Designing a nanobody against a RelE/ParE family toxin

The target was a RelE/ParE family toxin from a type II toxin-antitoxin system of Weeksellaceae. The site combined its N-terminal tail and strand with neighbouring helical surfaces.

Target sequence: MVEKIIWTTQAKNELFDILDYWKNRNKSTIYSQKLFQLIQNQINLIILFPEIGRKTNFEDVRVKIIKEYLLFYEVKDSNLYILTIKSSKQNPNKFRIK

Starting nanobody: QVQLQESGGGLVQPGGSLRLSCSASGSSIRDYSMGWYRQALGKQRELVANILPDGMEVYIDSVKGRFTISRDNAKNMVYLQMNSLKPEDTAVYFCNAQRRLGILSSEIENYWGQGTQVTVSS

Co-folded model of the target and the binder:
Amino acid sequence: MVEKIIWTTQAKNELFDILDYWKNRNKSTIYSQKLFQLIQNQINLIILFPEIGRKTNFEDVRVKIIKEYLLFYEVKDSNLYILTIKSSKQNPNKFRIK
Amino acid sequence: QVQLQESGGGLVQPGGSLRLSCSASGSSIRDYSMGWYRQALGKQRELVANILPDGMEVYIDSVKGRFTISRDNAKNMVYLQMNSLKPEDTAVYFCNAQRRLGILSSEIENYWGQGTQVTVSS
């Protein structure tokens, strides 16, 4: 059972950059708020089913697709680590874990 | 704080039905993921079903098609309708309320009821 959620500094910054991108592009927070809620719901699903995401080339690292984004995560010692959030156009095998 | 109280457990024959209720108090359940877990004698507590704040329902494979979770936010109630019960469904059933304070929060709030016994036997 997942007991804690830990965001890397990289993943936090990426989340804010994504939300700011859509706010600035759309001149509105409507889509950013929708995307924010969708990301929260997907994390809640990962908490219930840690193996729901696809395996990656990195041991124990999984990926969940959320719209055009890839949320990379790992579960270790009852902690869910949110490692990075990348555009779906990026190669999922090329990322850094902080 | 959320306090949870289950009701509706009992003894039922195989193939029978039961409806479990979970009454929440202290806070609205609107923002909580509400769940039913079960623990059979000598086994670990396992997820049975969960209903997220947006109404998405999640079930383990062994109960899909037989069990239905629902919530009534206005009444602060969560239900588990259990149909086509089998002896392997025999367990103590627990209501759970789970929430994160924010998307970046590391802590997961968890509140549990005291449980209600479901026994499926001839």

Numbering runs sequentially along each chain, not by an antibody scheme. All structures and effects described here are computed predictions, untested by experiment.

At the start, the nanobody's CDR3 lay along the target strand around I5 and reached towards target W7, F16 and F36. CDR2 and nearby framework covered target N41, L45, L48 and F49, while binder Y37 and W112 met target M1.

1. The first design carried S28I/R100Q/S106G. S28 had no steady contact, R100 touched target I5 and hydrogen-bonded to Q40 and N44, and S106 paired backbones with target I5. The set was expected to enhance affinity and was kept. Q100 lost those hydrogen bonds, but G106 stayed paired, and binder S105 and I108 gained bonds to the backbone of target W7 and E3, respectively. CDR3 probably fitted the strand better, although no single mutation could be credited.

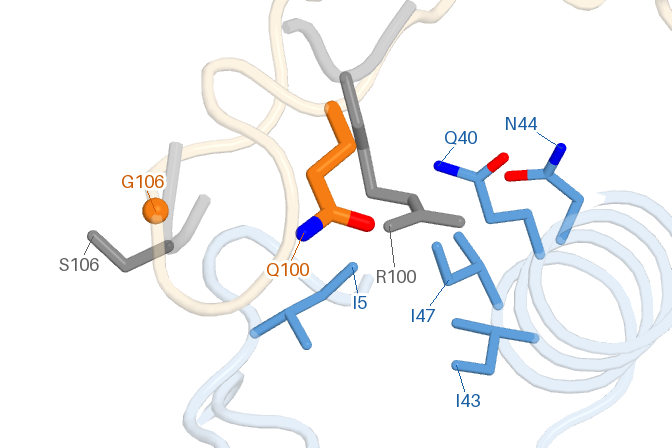
R100->Q/S106->G near target I5, Q40 and N44, with old side chains gray, new ones orange and target residues blue. Each close-up shows one of several predicted models, with close polar atoms joined by dashes; the text counts only contacts that most of the models share.

2. M56->Q changed a CDR2 residue resting against target L45. It was expected to enhance affinity and joined the best design so far. Q56 still touched L45, and binder L104 picked up target L15. Glutamine may have preserved the contact while offering solvent a more polar tip.

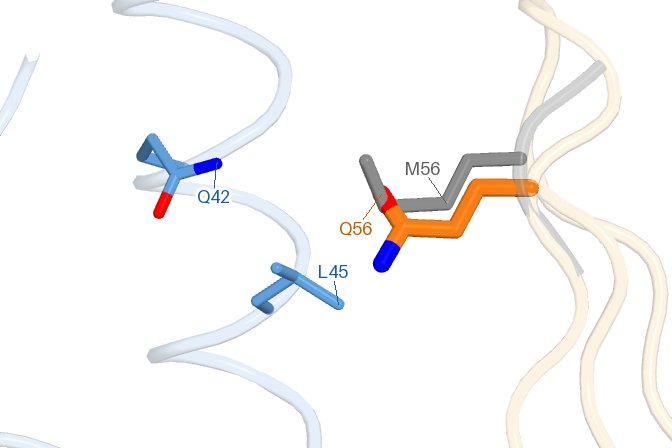
M56->Q beside target Q42 and L45.

3. Next came N50->S/G106->Y/I108->F. N50 had touched target L48, G106 had paired with target I5, and I108 had nestled among target V2, E3, I5 and I47. The predicted result was reduced affinity. S50 kept its contact and Y106 reached target I6 and K12, but the backbone bonds to I5 and E3 disappeared. The aromatic rings probably disrupted strand pairing.

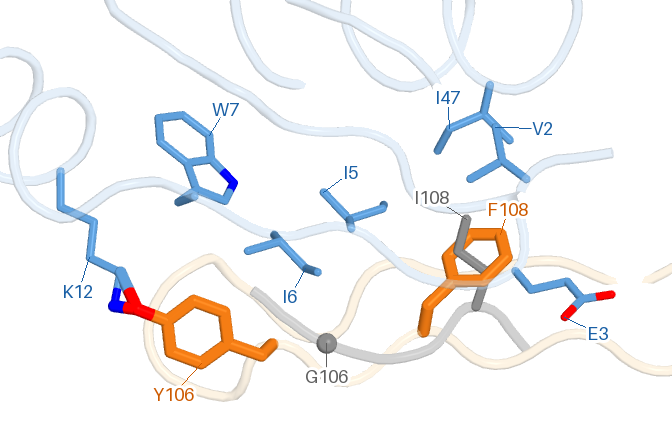
G106->Y/I108->F with target E3, I5, I6, K12 and I47.

4. Q56->D/L104->V/S105->Y altered the contact with target L45, a leucine lying among target W7, K12, L15, F16 and F36, and the serine bonded to W7. Affinity was expected to fall sharply. None of the replacements held a steady contact. Aspartate and valine may have been too short, and tyrosine too bulky.

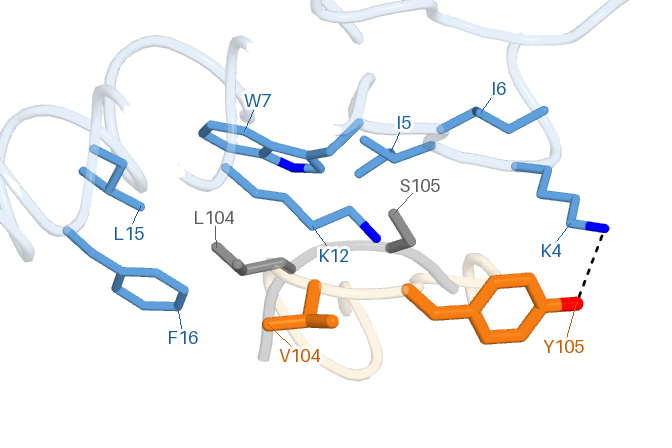
L104->V/S105->Y near target W7, K12, L15 and F16.

5. I108->K replaced the isoleucine beside target V2, E3, I5 and I47, and was expected to reduce affinity greatly. Lysine bonded to the backbone of V2 but lost I5, I47 and the pairing with E3. A charged side chain apparently suited this largely hydrophobic patch poorly.

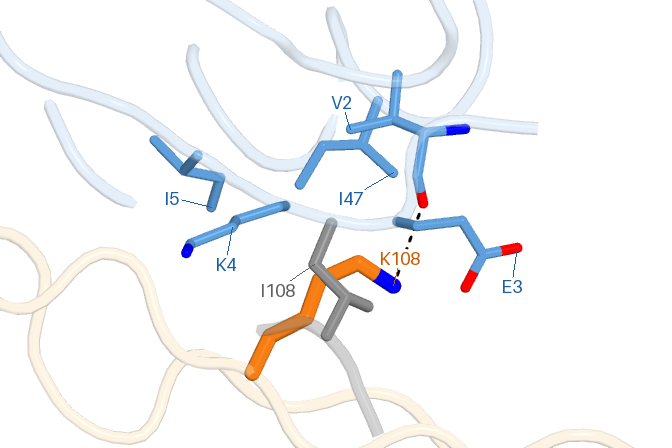
I108->K among target V2, E3, I5 and I47.

6. L104->F/S105->L/I108->V changed the residues at the target's W7 cluster, W7 backbone and I5/I47 patch, respectively. A large reduction in affinity was predicted. F104 remained in the cluster but missed target F36, L105 made no lasting contact, and V108 let go of target V2 and I47. Losing the serine hydroxyl may have compounded the poorer packing.

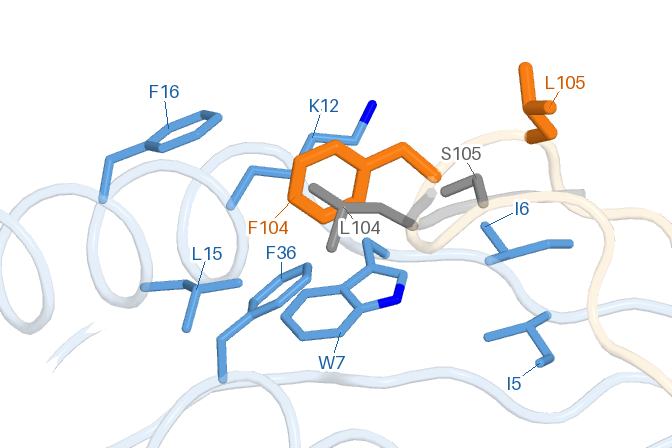
L104->F/S105->L with target W7, L15, F16 and F36.

7. In V58->Y/L104->E/I108->Y, the outgoing residues had touched target F49, the W7 cluster and the I5/I47 patch. The combination was expected to reduce affinity substantially. Y58 added target L45, but E104 only grazed target F16 and Y108 lost the backbone bond to target E3. Weaker anchoring of CDR3 at both places was a plausible cause.

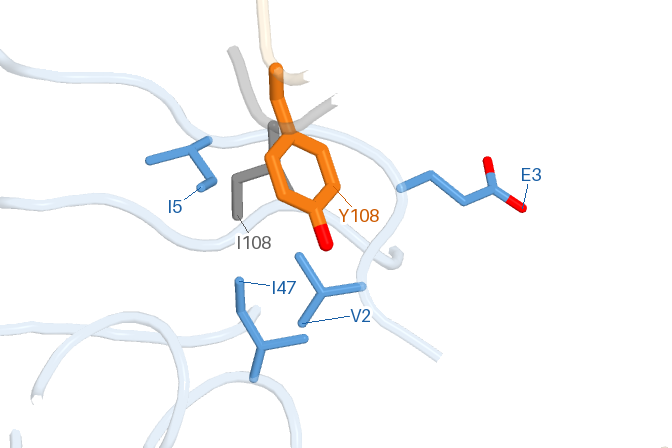
I108->Y near target V2, E3, I5 and I47, with the old binder overlaid on the new pose.

8. I103->L/L104->E/I108->V revisited the cluster and patch, and also changed I103, which touched target F36 and bonded through its backbone to Q40. Predicted affinity was essentially unchanged, and the design was not adopted. E104 made little contact, but L103 spread across target W7, L15, F36, I39 and Q40, while V108 stayed paired with target E3. L103 may have taken over the hydrophobic role of L104.

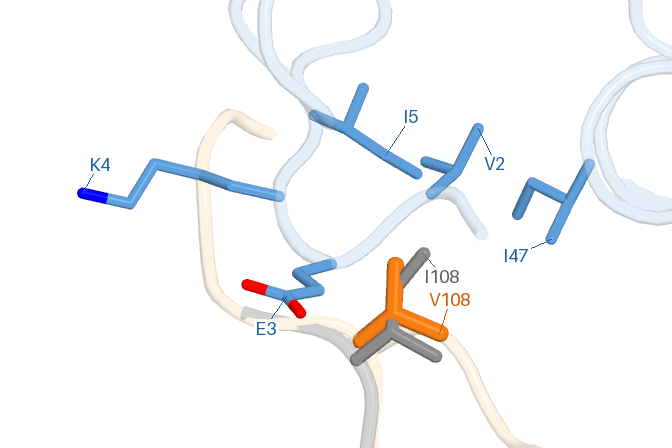
I108->V beside target E3, K4, I5 and I47.

9. D54->Y/S105->Y/I108->A replaced residues hydrogen-bonded to target N41, W7 and E3, respectively. This was expected to reduce affinity severely. The nanobody could not be placed reliably on the target, so no contacts were available to explain the result.

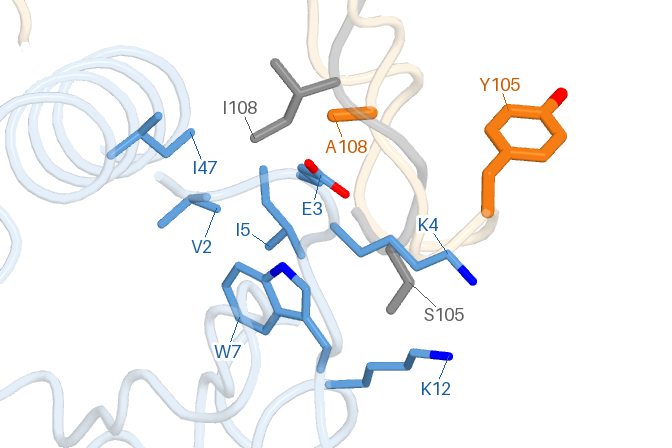
S105->Y/I108->A with target E3, I5, W7 and I47.

10. N50->I changed a CDR2 residue lying against target L48. The model predicted much lower affinity. I50 still touched L48, but farther away binder L104 lost target L15 and F36, and binder S105 lost its bond to W7. The branched side chain may have shifted how the nanobody sat.

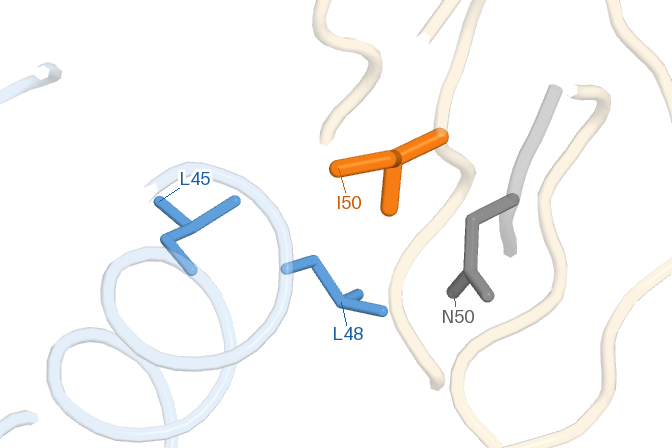
N50->I beside target L45 and L48.

11. N110->E introduced a charge at a CDR3 position that only brushed target M1. It was expected to reduce affinity markedly. E110 remained peripheral, yet binder L104, S105 and E107 lost contacts with target F36, W7 and K4, respectively. The local contacts did not explain so large an effect.

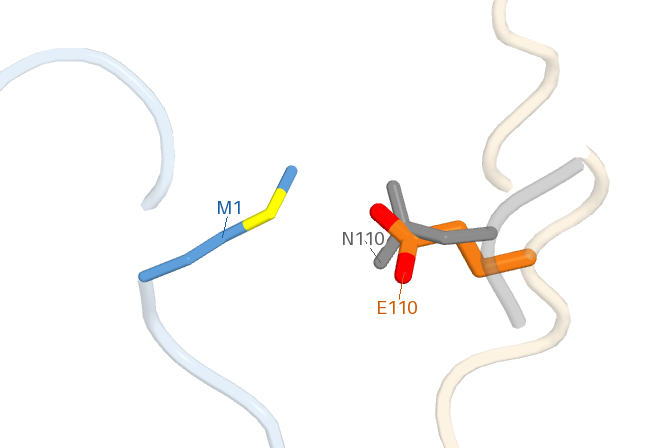
N110->E next to target M1.

12. G106->N added a side chain to the glycine paired with target I5. Affinity was expected to decline. The pairing survived, but binder S105 lost its bond to target W7 and binder L104 left target F36. Glycine's backbone freedom probably helped its neighbours settle.

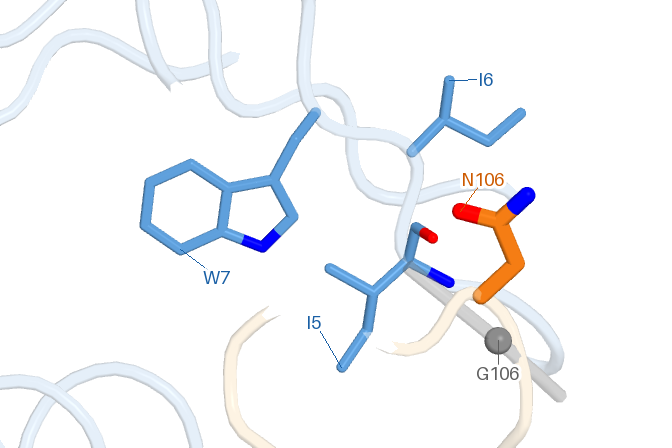
G106->N along target I5, I6 and W7.

13. G106->V placed a branched residue at the same position opposite target I5, and was predicted to reduce affinity. Valine kept the pairing and touched target K4, but the bond from binder S105 broke again and binder L104 lost target L15 and F36. This too suggested a loop shape that favored glycine.

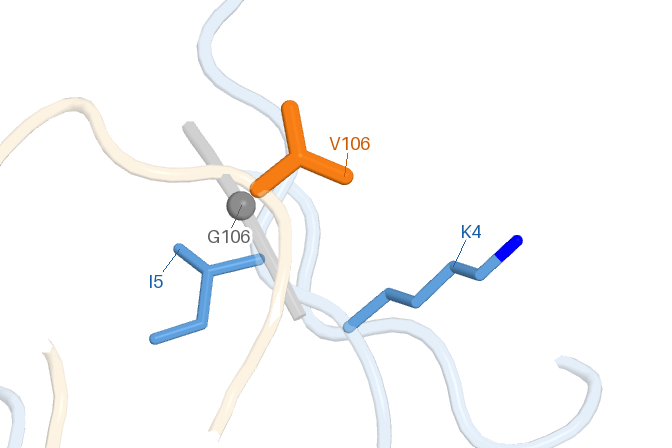
G106->V beside target K4 and I5.

14. Q56->L/Q100->R/G106->S changed the residue against target L45 and restored the starting residues at two positions contacting target I5. Lower affinity was expected. L56 kept L45 and R100 bonded to target N44, but binder L104 and S105 lost the same contacts as with V106. That fitted a preference for glycine, though the other mutations may have contributed.

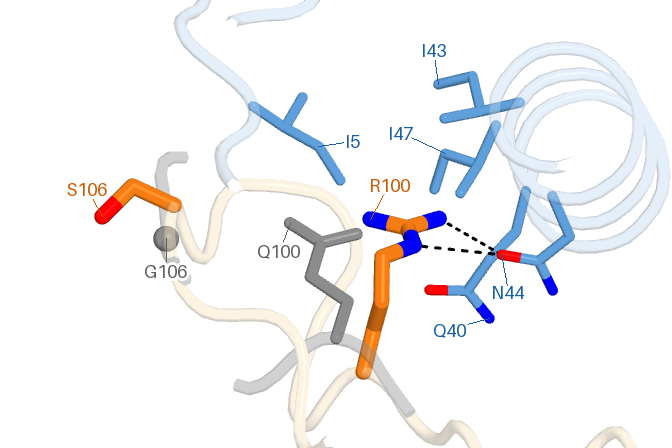
Q100->R/G106->S near target I5, Q40 and N44.

15. L101->P changed a CDR3 residue with no steady target contact. It was expected to enhance affinity greatly and was carried forward. P101 met target I5, binder S33 and Q100 gained hydrogen bonds to target N44 and the Q40 backbone, respectively, and binder L52 reached target N41. Proline may have held the loop in a shape that fitted both strand and helix.

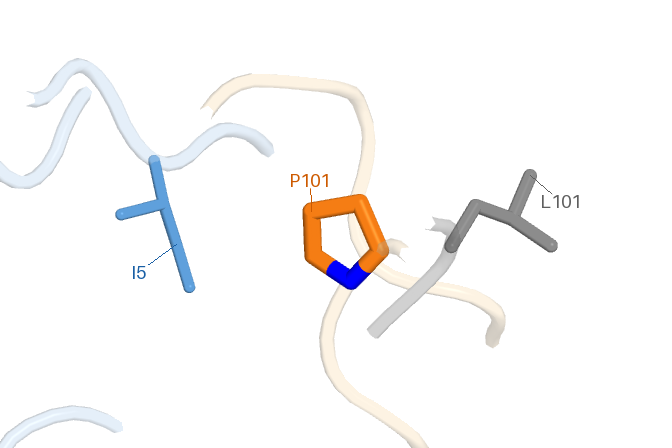
L101->P beside target I5.

16. L52->Y/D54->E/P101->I followed. L52 had rested on target N41, N44 and L45, D54 had bonded to N41, and P101 had touched target I5. Against the best design so far, predicted affinity dropped steeply. Y52 bonded to the backbone of N44, but E54 scarcely reached N41, I101 had no steady contact, and the new bonds from binder S33 and Q100 vanished. Both the loss of proline and the larger CDR2 residues could have contributed.

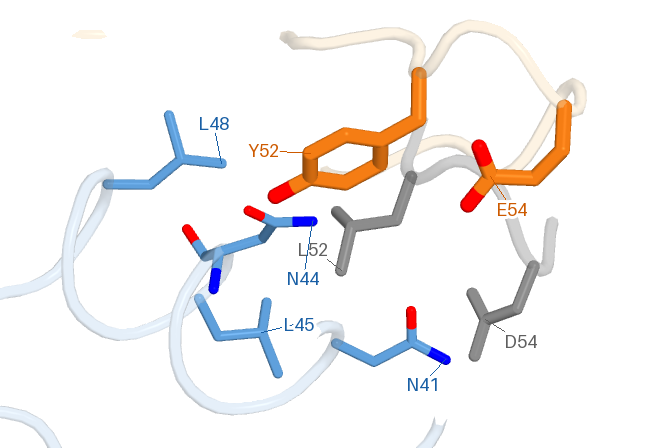
L52->Y/D54->E facing target N41, N44, L45 and L48.

The overall best was design 15, carrying S28->I/M56->Q/R100->Q/L101->P/S106->G. Its interface was modelled with confidence, and its predicted affinity was far above that of the start.

Final nanobody: QVQLQESGGGLVQPGGSLRLSCSASGSIIRDYSMGWYRQALGKQRELVANILPDGQEVYIDSVKGRFTISRDNAKNMVYLQMNSLKPEDTAVYFCNAQRQPGILSGEIENYWGQGTQVTVSS

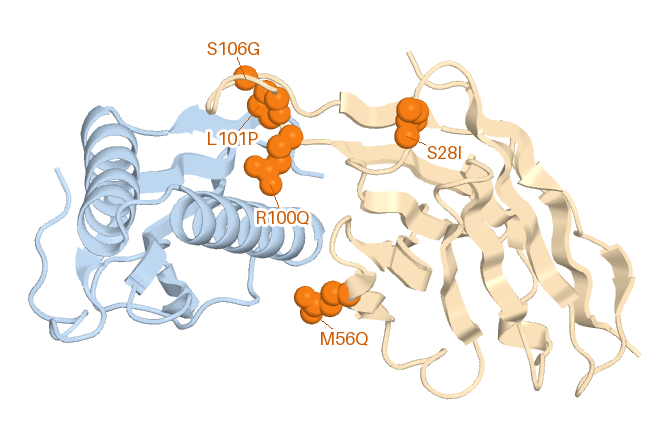
The final complex, with the target pale blue, the binder pale orange and side chains that differ from the start as orange spheres.

The predictions favored a CDR3 that followed the target's N-terminal strand, with G106 and I108 pairing with target I5 and E3, and a small polar S105 bonding to target W7. They favored aliphatic anchors on either side: I108 at the target's I5/I47 patch, and a leucine in its W7 cluster, supplied from position 104 or possibly 103. Proline suited position 101, next to Q100. Along the target helix, binder S33, D54 and Q100 provided hydrogen bonds, while binder N50, L52 and Q56 covered the surface around target L45 and L48. The predictions disfavored replacing G106, or introducing lysine at 108, isoleucine at 50 or glutamate at 110. Bulky residues at 105 and aromatics at 108 also fared poorly, although they were tried only in combinations.